# Nanobody edits at the interface with Immunity protein 35

Target, bacterial Immunity protein 35 (possibly a single domain of it): MSLWRFDQVPNAATLTTRQVLEEKKPILVAVHYASDHSWAFLCGTTDDEKDARVIRLGEAHLLDPTIAGISTLPPGHRAYRSLVGGPWTKEKIED

Starting nanobody, numbered sequentially along the chain: EVQLVESGGGVVQPGGSLRLSCVASRITIGPFIMAWYRQTPGNQRDWLATINTEGKTKYADSVKGRFTVSRDNAKNTVYLQMNSLRPEDTALYYCRDSAGGYWGQGTLVTVSS

All structures and outcomes here were computed, and none rests on a measurement.

## The target's strands and Gly44 loop

Step 1 applied P31I+F32I+A99Q to the starting design, which served as the current lead. In the binder's CDR1, Pro31 had packed on target Leu28 and Tyr80, and Phe32 on Val29, Arg78 and Tyr80. In CDR3, Ala99 had a backbone hydrogen bond to target Arg78. The variant was predicted to perform worse than the current lead. It could not be placed reliably on the target. Losing two rings from this surface may have hurt, but no edit could be singled out.

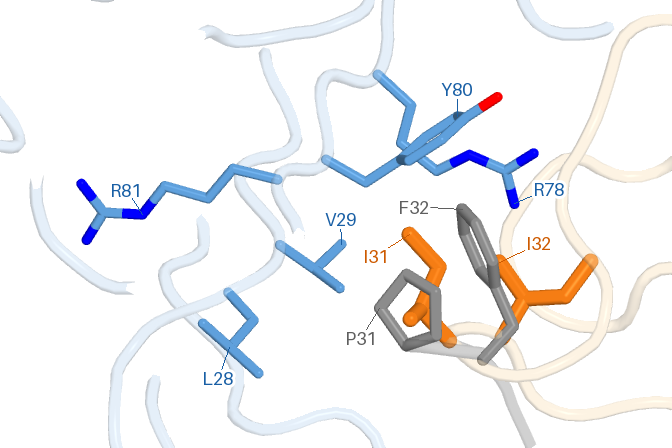
P31I and F32I near target Leu28, Val29, Arg78 and Tyr80, with old side chains in gray, new ones in orange and target residues in blue. Each close-up shows one of several predicted models, with close polar atoms joined by dashes; the text follows the consensus of the predictions, so the two can differ.

Step 2 introduced P31E+T53I+A99N, changing binder Pro31 and Ala99 again, along with Thr53 in CDR2. Thr53 had packed on target Gly44 and formed two hydrogen bonds with its backbone. The predicted effect was weaker binding. No dependable pose emerged. A charge beside target Leu28 or the loss of the threonine hydroxyl could each have contributed.

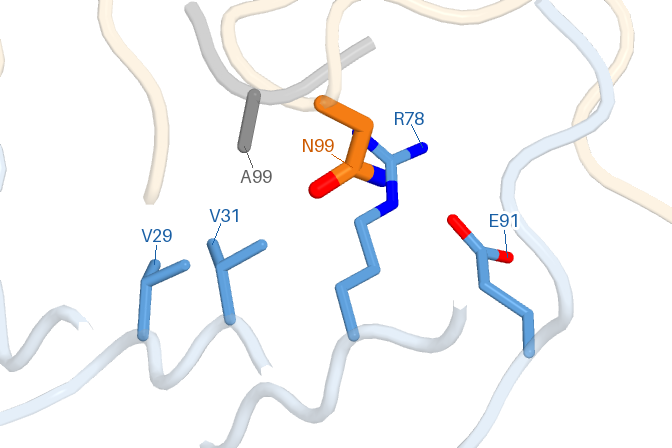
A99N near target Val29, Val31, Arg78 and Glu91, with the variant overlaid on the earlier pose.

Step 3 made T53D alone, at the same binder contact with target Gly44. In the model, this lowered affinity. The binding geometry was uncertain, although a carboxylate would be unable to replace the threonine hydroxyl as a hydrogen-bond donor in the existing arrangement.

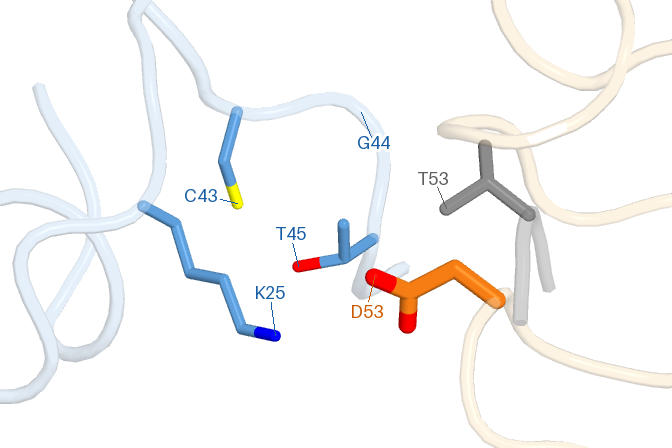
T53D beside target Lys25, Cys43, Gly44 and Thr45.

## The target's C-terminal tail and Gly44–Asp47 loop

Step 4 made Y102K in CDR3, where binder Tyr102 had packed on target Glu94 and hydrogen-bonded to the backbone of Lys92. The Y102K form was predicted to perform better than the current lead, and replaced it. Lys102 still packed on Glu94 but lacked the hydrogen bond. No salt bridge appeared, so the gain may have reflected a general attraction to the target's acidic tail.

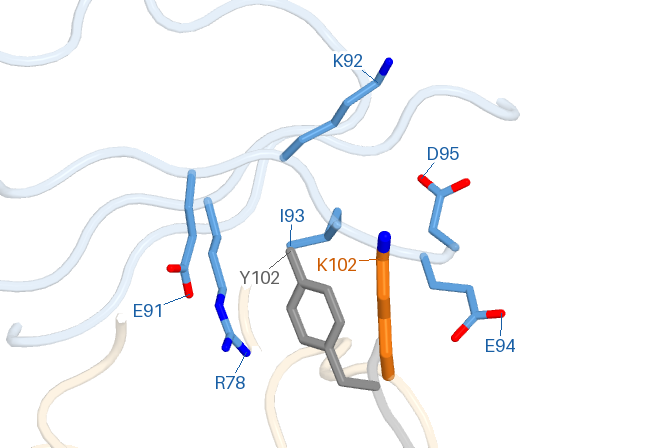
Y102K near target Arg78 and the stretch from Glu91 to Asp95.

Step 5 repeated T53D, now alongside Lys102, again removing the binder threonine that had bonded to target Gly44. The edit was expected to lower affinity sharply. Once more the complex could not be modelled with confidence, suggesting that the change in CDR3 did not make room for an aspartate in CDR2.

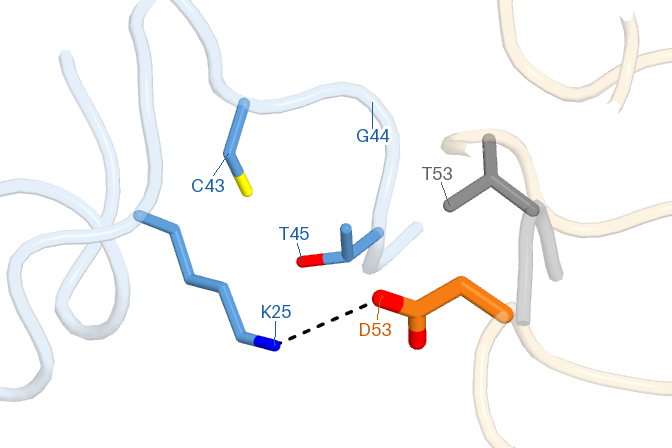
T53D in the Lys102 background, near target Lys25, Gly44 and Thr45.

Step 6 combined F32D+I33E+K58H. Binder Phe32 had rested on target Val29, Arg78 and Tyr80, Ile33 in CDR1 had packed on Gly44, Thr46 and Asp47, and Lys58 in CDR2 had formed a salt bridge with Asp47. The variant was predicted to perform far worse than the current lead. Its position on the target was unresolved. Two hydrophobic side chains had become acids and a full positive charge had been removed, so repulsion from Asp47 and lost packing were both plausible causes.

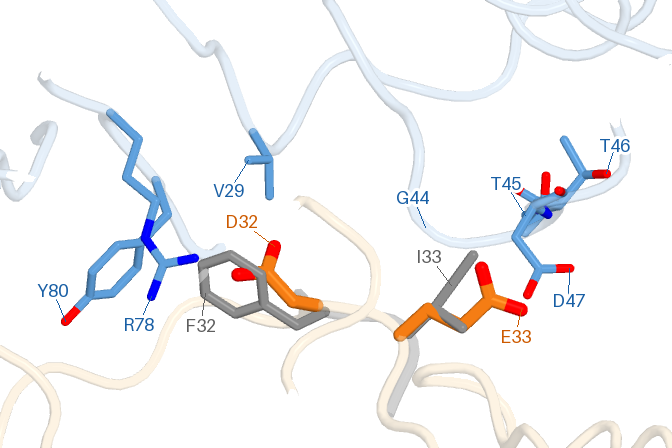
I33E and F32D overlaid on the earlier pose, near target Val29, Gly44 to Asp47, Arg78 and Tyr80.

Step 7 made G100W in CDR3, where binder Gly100 had shared a backbone-to-backbone hydrogen bond with target Glu94. The likely effect, as computed, was weaker binding. Trp100 kept that bond and packed on target Tyr33 and Ile93, while binder Glu54 gained contact with Thr45. These added contacts did not explain the decline, though the loop may have needed glycine's backbone freedom.

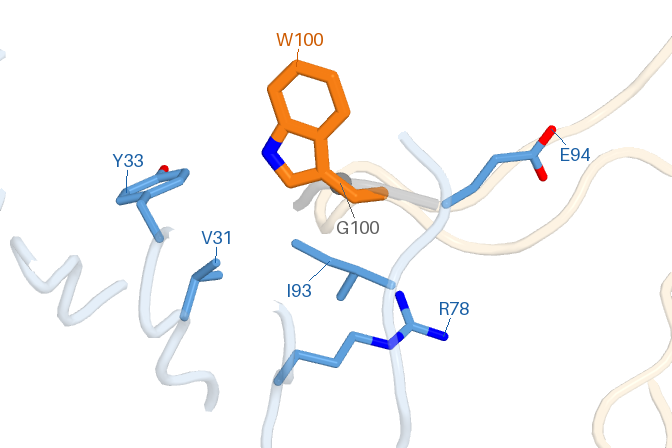
G100W among target Val31, Tyr33, Arg78, Ile93 and Glu94.

Step 8 introduced R26H+G100H+G101Y. Binder Arg26 in CDR1 had only grazed target Tyr80 and Glu91. In CDR3, Gly100 had bonded to the Glu94 backbone, and Gly101 had lain in faint contact with Arg78 and Glu94. Together the edits greatly lowered predicted affinity. The model settled on no trustworthy arrangement. Rings in place of adjacent glycines may have crowded or stiffened CDR3, but their effect could not be separated from that of R26H.

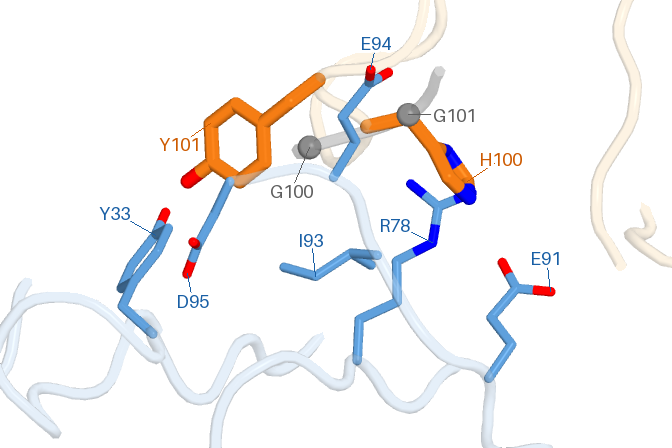
G101Y and G100H overlaid on the earlier pose, near target Tyr33, Arg78, Glu91 and Glu94.

## The Gly44–Asp47 loop and nearby basic residues

Step 9 made I33T, changing the binder side chain that had lain against target Gly44, Thr46 and Asp47. This form was predicted to perform far worse than the current lead. No reliable complex was obtained. Threonine is branched like isoleucine but smaller and more polar, and it probably covered the target loop less well.

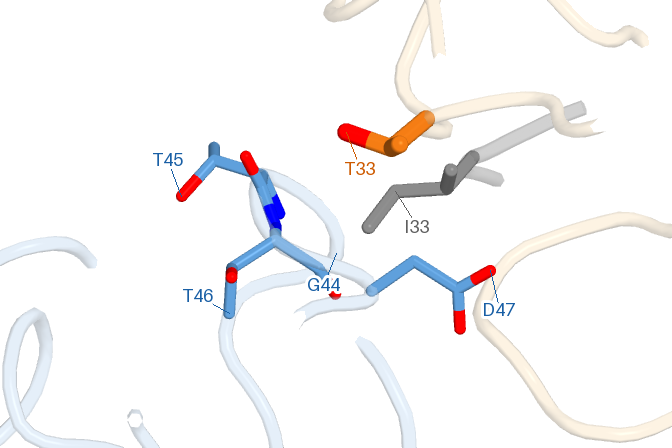
I33T facing target Gly44, Thr45, Thr46 and Asp47.

Step 10 made E54K in CDR2, where binder Glu54 had formed a salt bridge with target Lys25. The edit was expected to reduce affinity greatly. The pose became uncertain, but the charge reversal offered a likely reason, since it would set one lysine against another.

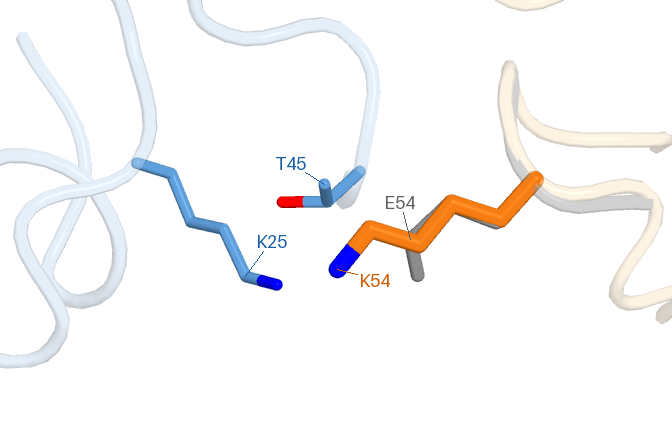
E54K near target Lys25 and Thr45, with the variant overlaid on the earlier pose.

Step 11 made I33P, returning to the binder isoleucine on target Gly44, Thr46 and Asp47. The variant was predicted to perform far worse than the current lead. Pro33 touched all three residues and also Thr45, and binder Thr28 gained hydrogen bonds to target Tyr80 and Glu91. However, binder Ile27 lost its packing on Tyr80, Pro31 left Leu28, and Asn52 lost a hydrogen bond to the Thr45 backbone. Proline constrains the backbone and has no amide hydrogen, so it may have disturbed the neighboring contacts.

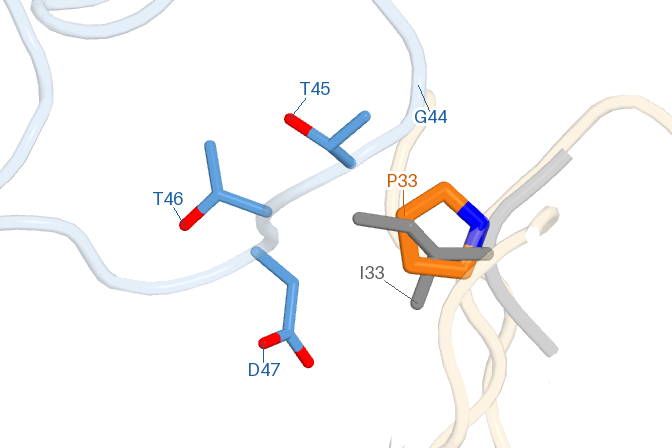
I33P against the target loop from Gly44 to Asp47.

Step 12 made G100R, replacing the binder glycine that had bonded to the target Glu94 backbone. The predicted effect was much weaker binding. The binder shifted, and Arg100 packed on target Tyr80 instead. Binder Phe32 left Val29 and Arg78 for Leu28, and Pro31 lost Tyr80, although Ile33 gained a backbone bond with Gly44 and Thr53 reached Thr45. As with tryptophan, a large side chain seemed poorly suited to position 100, and repulsion from target Arg78 may have added to the cost.

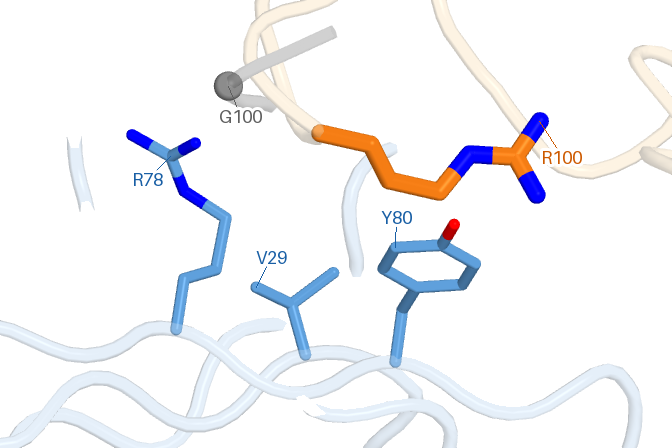
G100R near target Val29, Arg78 and Tyr80, with the old binder overlaid on the new pose.

Step 13 made I33L, again at the binder's contact with target Gly44, Thr46 and Asp47. The edit raised predicted affinity, and the variant, which retained Y102K, became the current lead. Leu33 packed on the same three residues, so the contacts alone did not account for the gain. Leucine keeps the hydrophobic bulk that threonine and proline reduced, and its branch point, farther from the backbone, may have allowed a better fit.

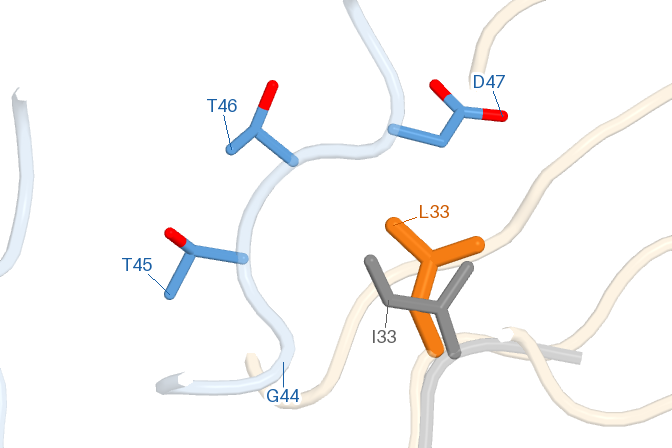
I33L beside target Gly44, Thr45, Thr46 and Asp47.

## Target Arg78, Tyr80 and Lys25

Step 14 made D97L in CDR3, where binder Asp97 had formed a salt bridge with target Arg78. The D97L form was predicted to perform worse than the current lead. Leu97 made only marginal contact with Arg78. Binder Thr28 and Gly100 gained backbone hydrogen bonds to target Tyr80 and Arg78, respectively, but Val2 lost its packing on Glu91 and Leu33 on Gly44. In this pose, leucine apparently found little to compensate for the lost charge pair.

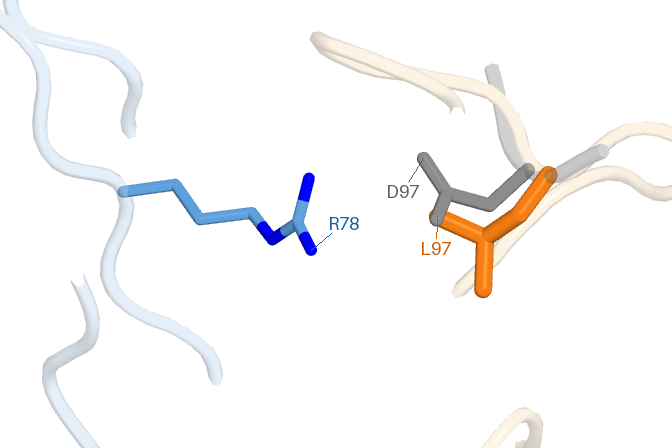
D97L next to target Arg78.

Step 15 combined T50S+T53D+D97L. In CDR2, binder Thr50 had hydrogen-bonded to target Asp47 and Thr53 to the Gly44 backbone, while Asp97 in CDR3 had paired with Arg78. The combination was expected to raise affinity greatly, and it became the current lead, carrying I33L and Y102K with it.

The binder adopted a shifted pose. Ser50 kept the bond to target Asp47, Asp53 formed a salt bridge with Lys25 and packed on Thr45, and Leu97 packed on Tyr80. Binder Ile27 gained contacts with target Arg81 and Ser82, and the Thr28 backbone bonded to Ser82. Packing was lost between binder Val2 and target Glu91, Phe32 and Arg78, and Leu33 and Gly44. T53D and D97L had each been unfavorable alone, so the shift probably gave them partners that suited their chemistry. T50S was never tried alone, and the gain could be assigned only to the combination.

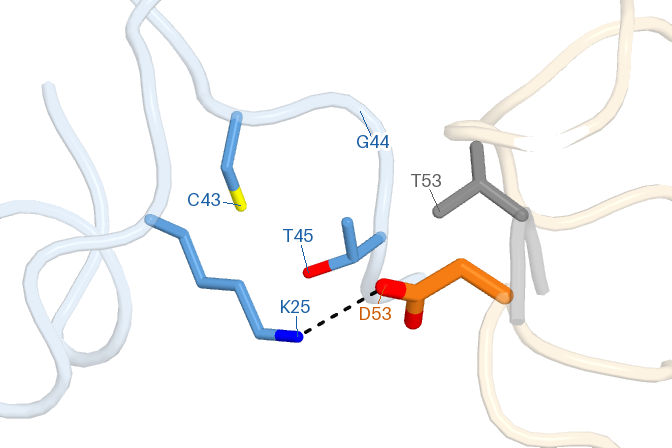
T53D, as part of the combined variant, near target Lys25, Cys43, Gly44 and Thr45.

Step 16 made E54Q, neutralizing the binder glutamate that had formed a salt bridge with target Lys25. The variant was predicted to perform on par with the current lead and was not carried forward. Gln54 only brushed Lys25, while binder Lys102 gained a salt bridge with target Glu91. That new pair, or the presence of Asp53 as a second partner for Lys25, may have cushioned the loss. Unlike the lysine of step 10, glutamine also brought no repelling charge.

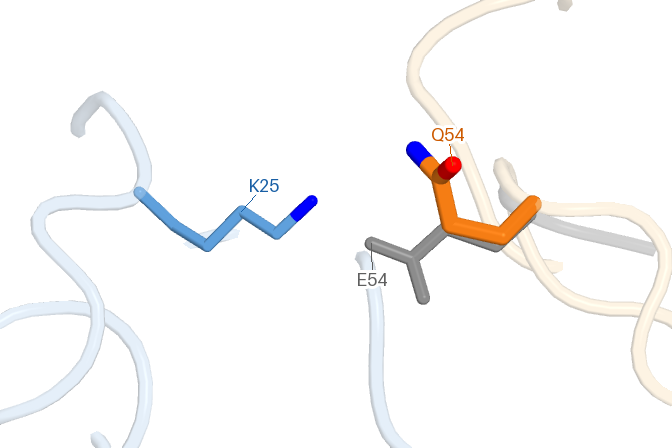
E54Q beside target Lys25.

## What the target favors in a binder

The best design came from step 15 and carried I33L+T50S+T53D+D97L+Y102K. It was predicted to bind far better than the starting nanobody, and its interface was modelled with confidence.

Its sequence was: EVQLVESGGGVVQPGGSLRLSCVASRITIGPFLMAWYRQTPGNQRDWLASINDEGKTKYADSVKGRFTVSRDNAKNTVYLQMNSLRPEDTALYYCRLSAGGKWGQGTLVTVSS

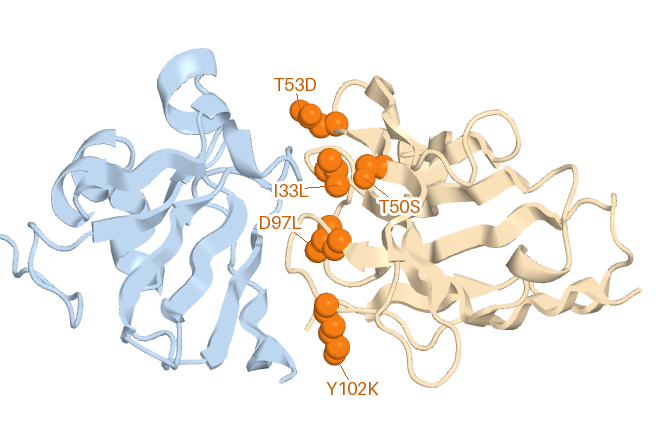
The whole final complex, with the target in pale blue, the binder in pale orange and side chains that differ from the start as orange spheres.

The predictions favored hydrophobic cover for the target's strands. Binder Val2, Ile27, Phe32 and Leu97 gathered on target Tyr80, and Pro31 and Phe32 covered Leu28. Against the target's Gly44–Asp47 loop, leucine was the preferred residue at binder position 33, where it packed on Thr45, Thr46 and Asp47 and shared a backbone hydrogen bond with Gly44.

Around this core, the models favored complementary polar groups. Target Asp47 was met by a hydroxyl at binder position 50 and a lysine at 58. Target Lys25 was met by acids at 53 and 54, although glutamine was tolerated at 54 with Asp53 present. Lysine was preferred to tyrosine at binder position 102, near the target's acidic tail, and glycine suited position 100, whose backbone bonded to target Arg78.

The predictions argued against threonine or proline at binder position 33, a positive charge at 54 and bulky side chains at 100. Replacing Pro31 or Phe32 was also unfavorable, though only tried alongside other edits. Asp53 and Leu97 were disfavored singly, and were favored only together with Ser50, in the pose that brought them to target Lys25 and Tyr80.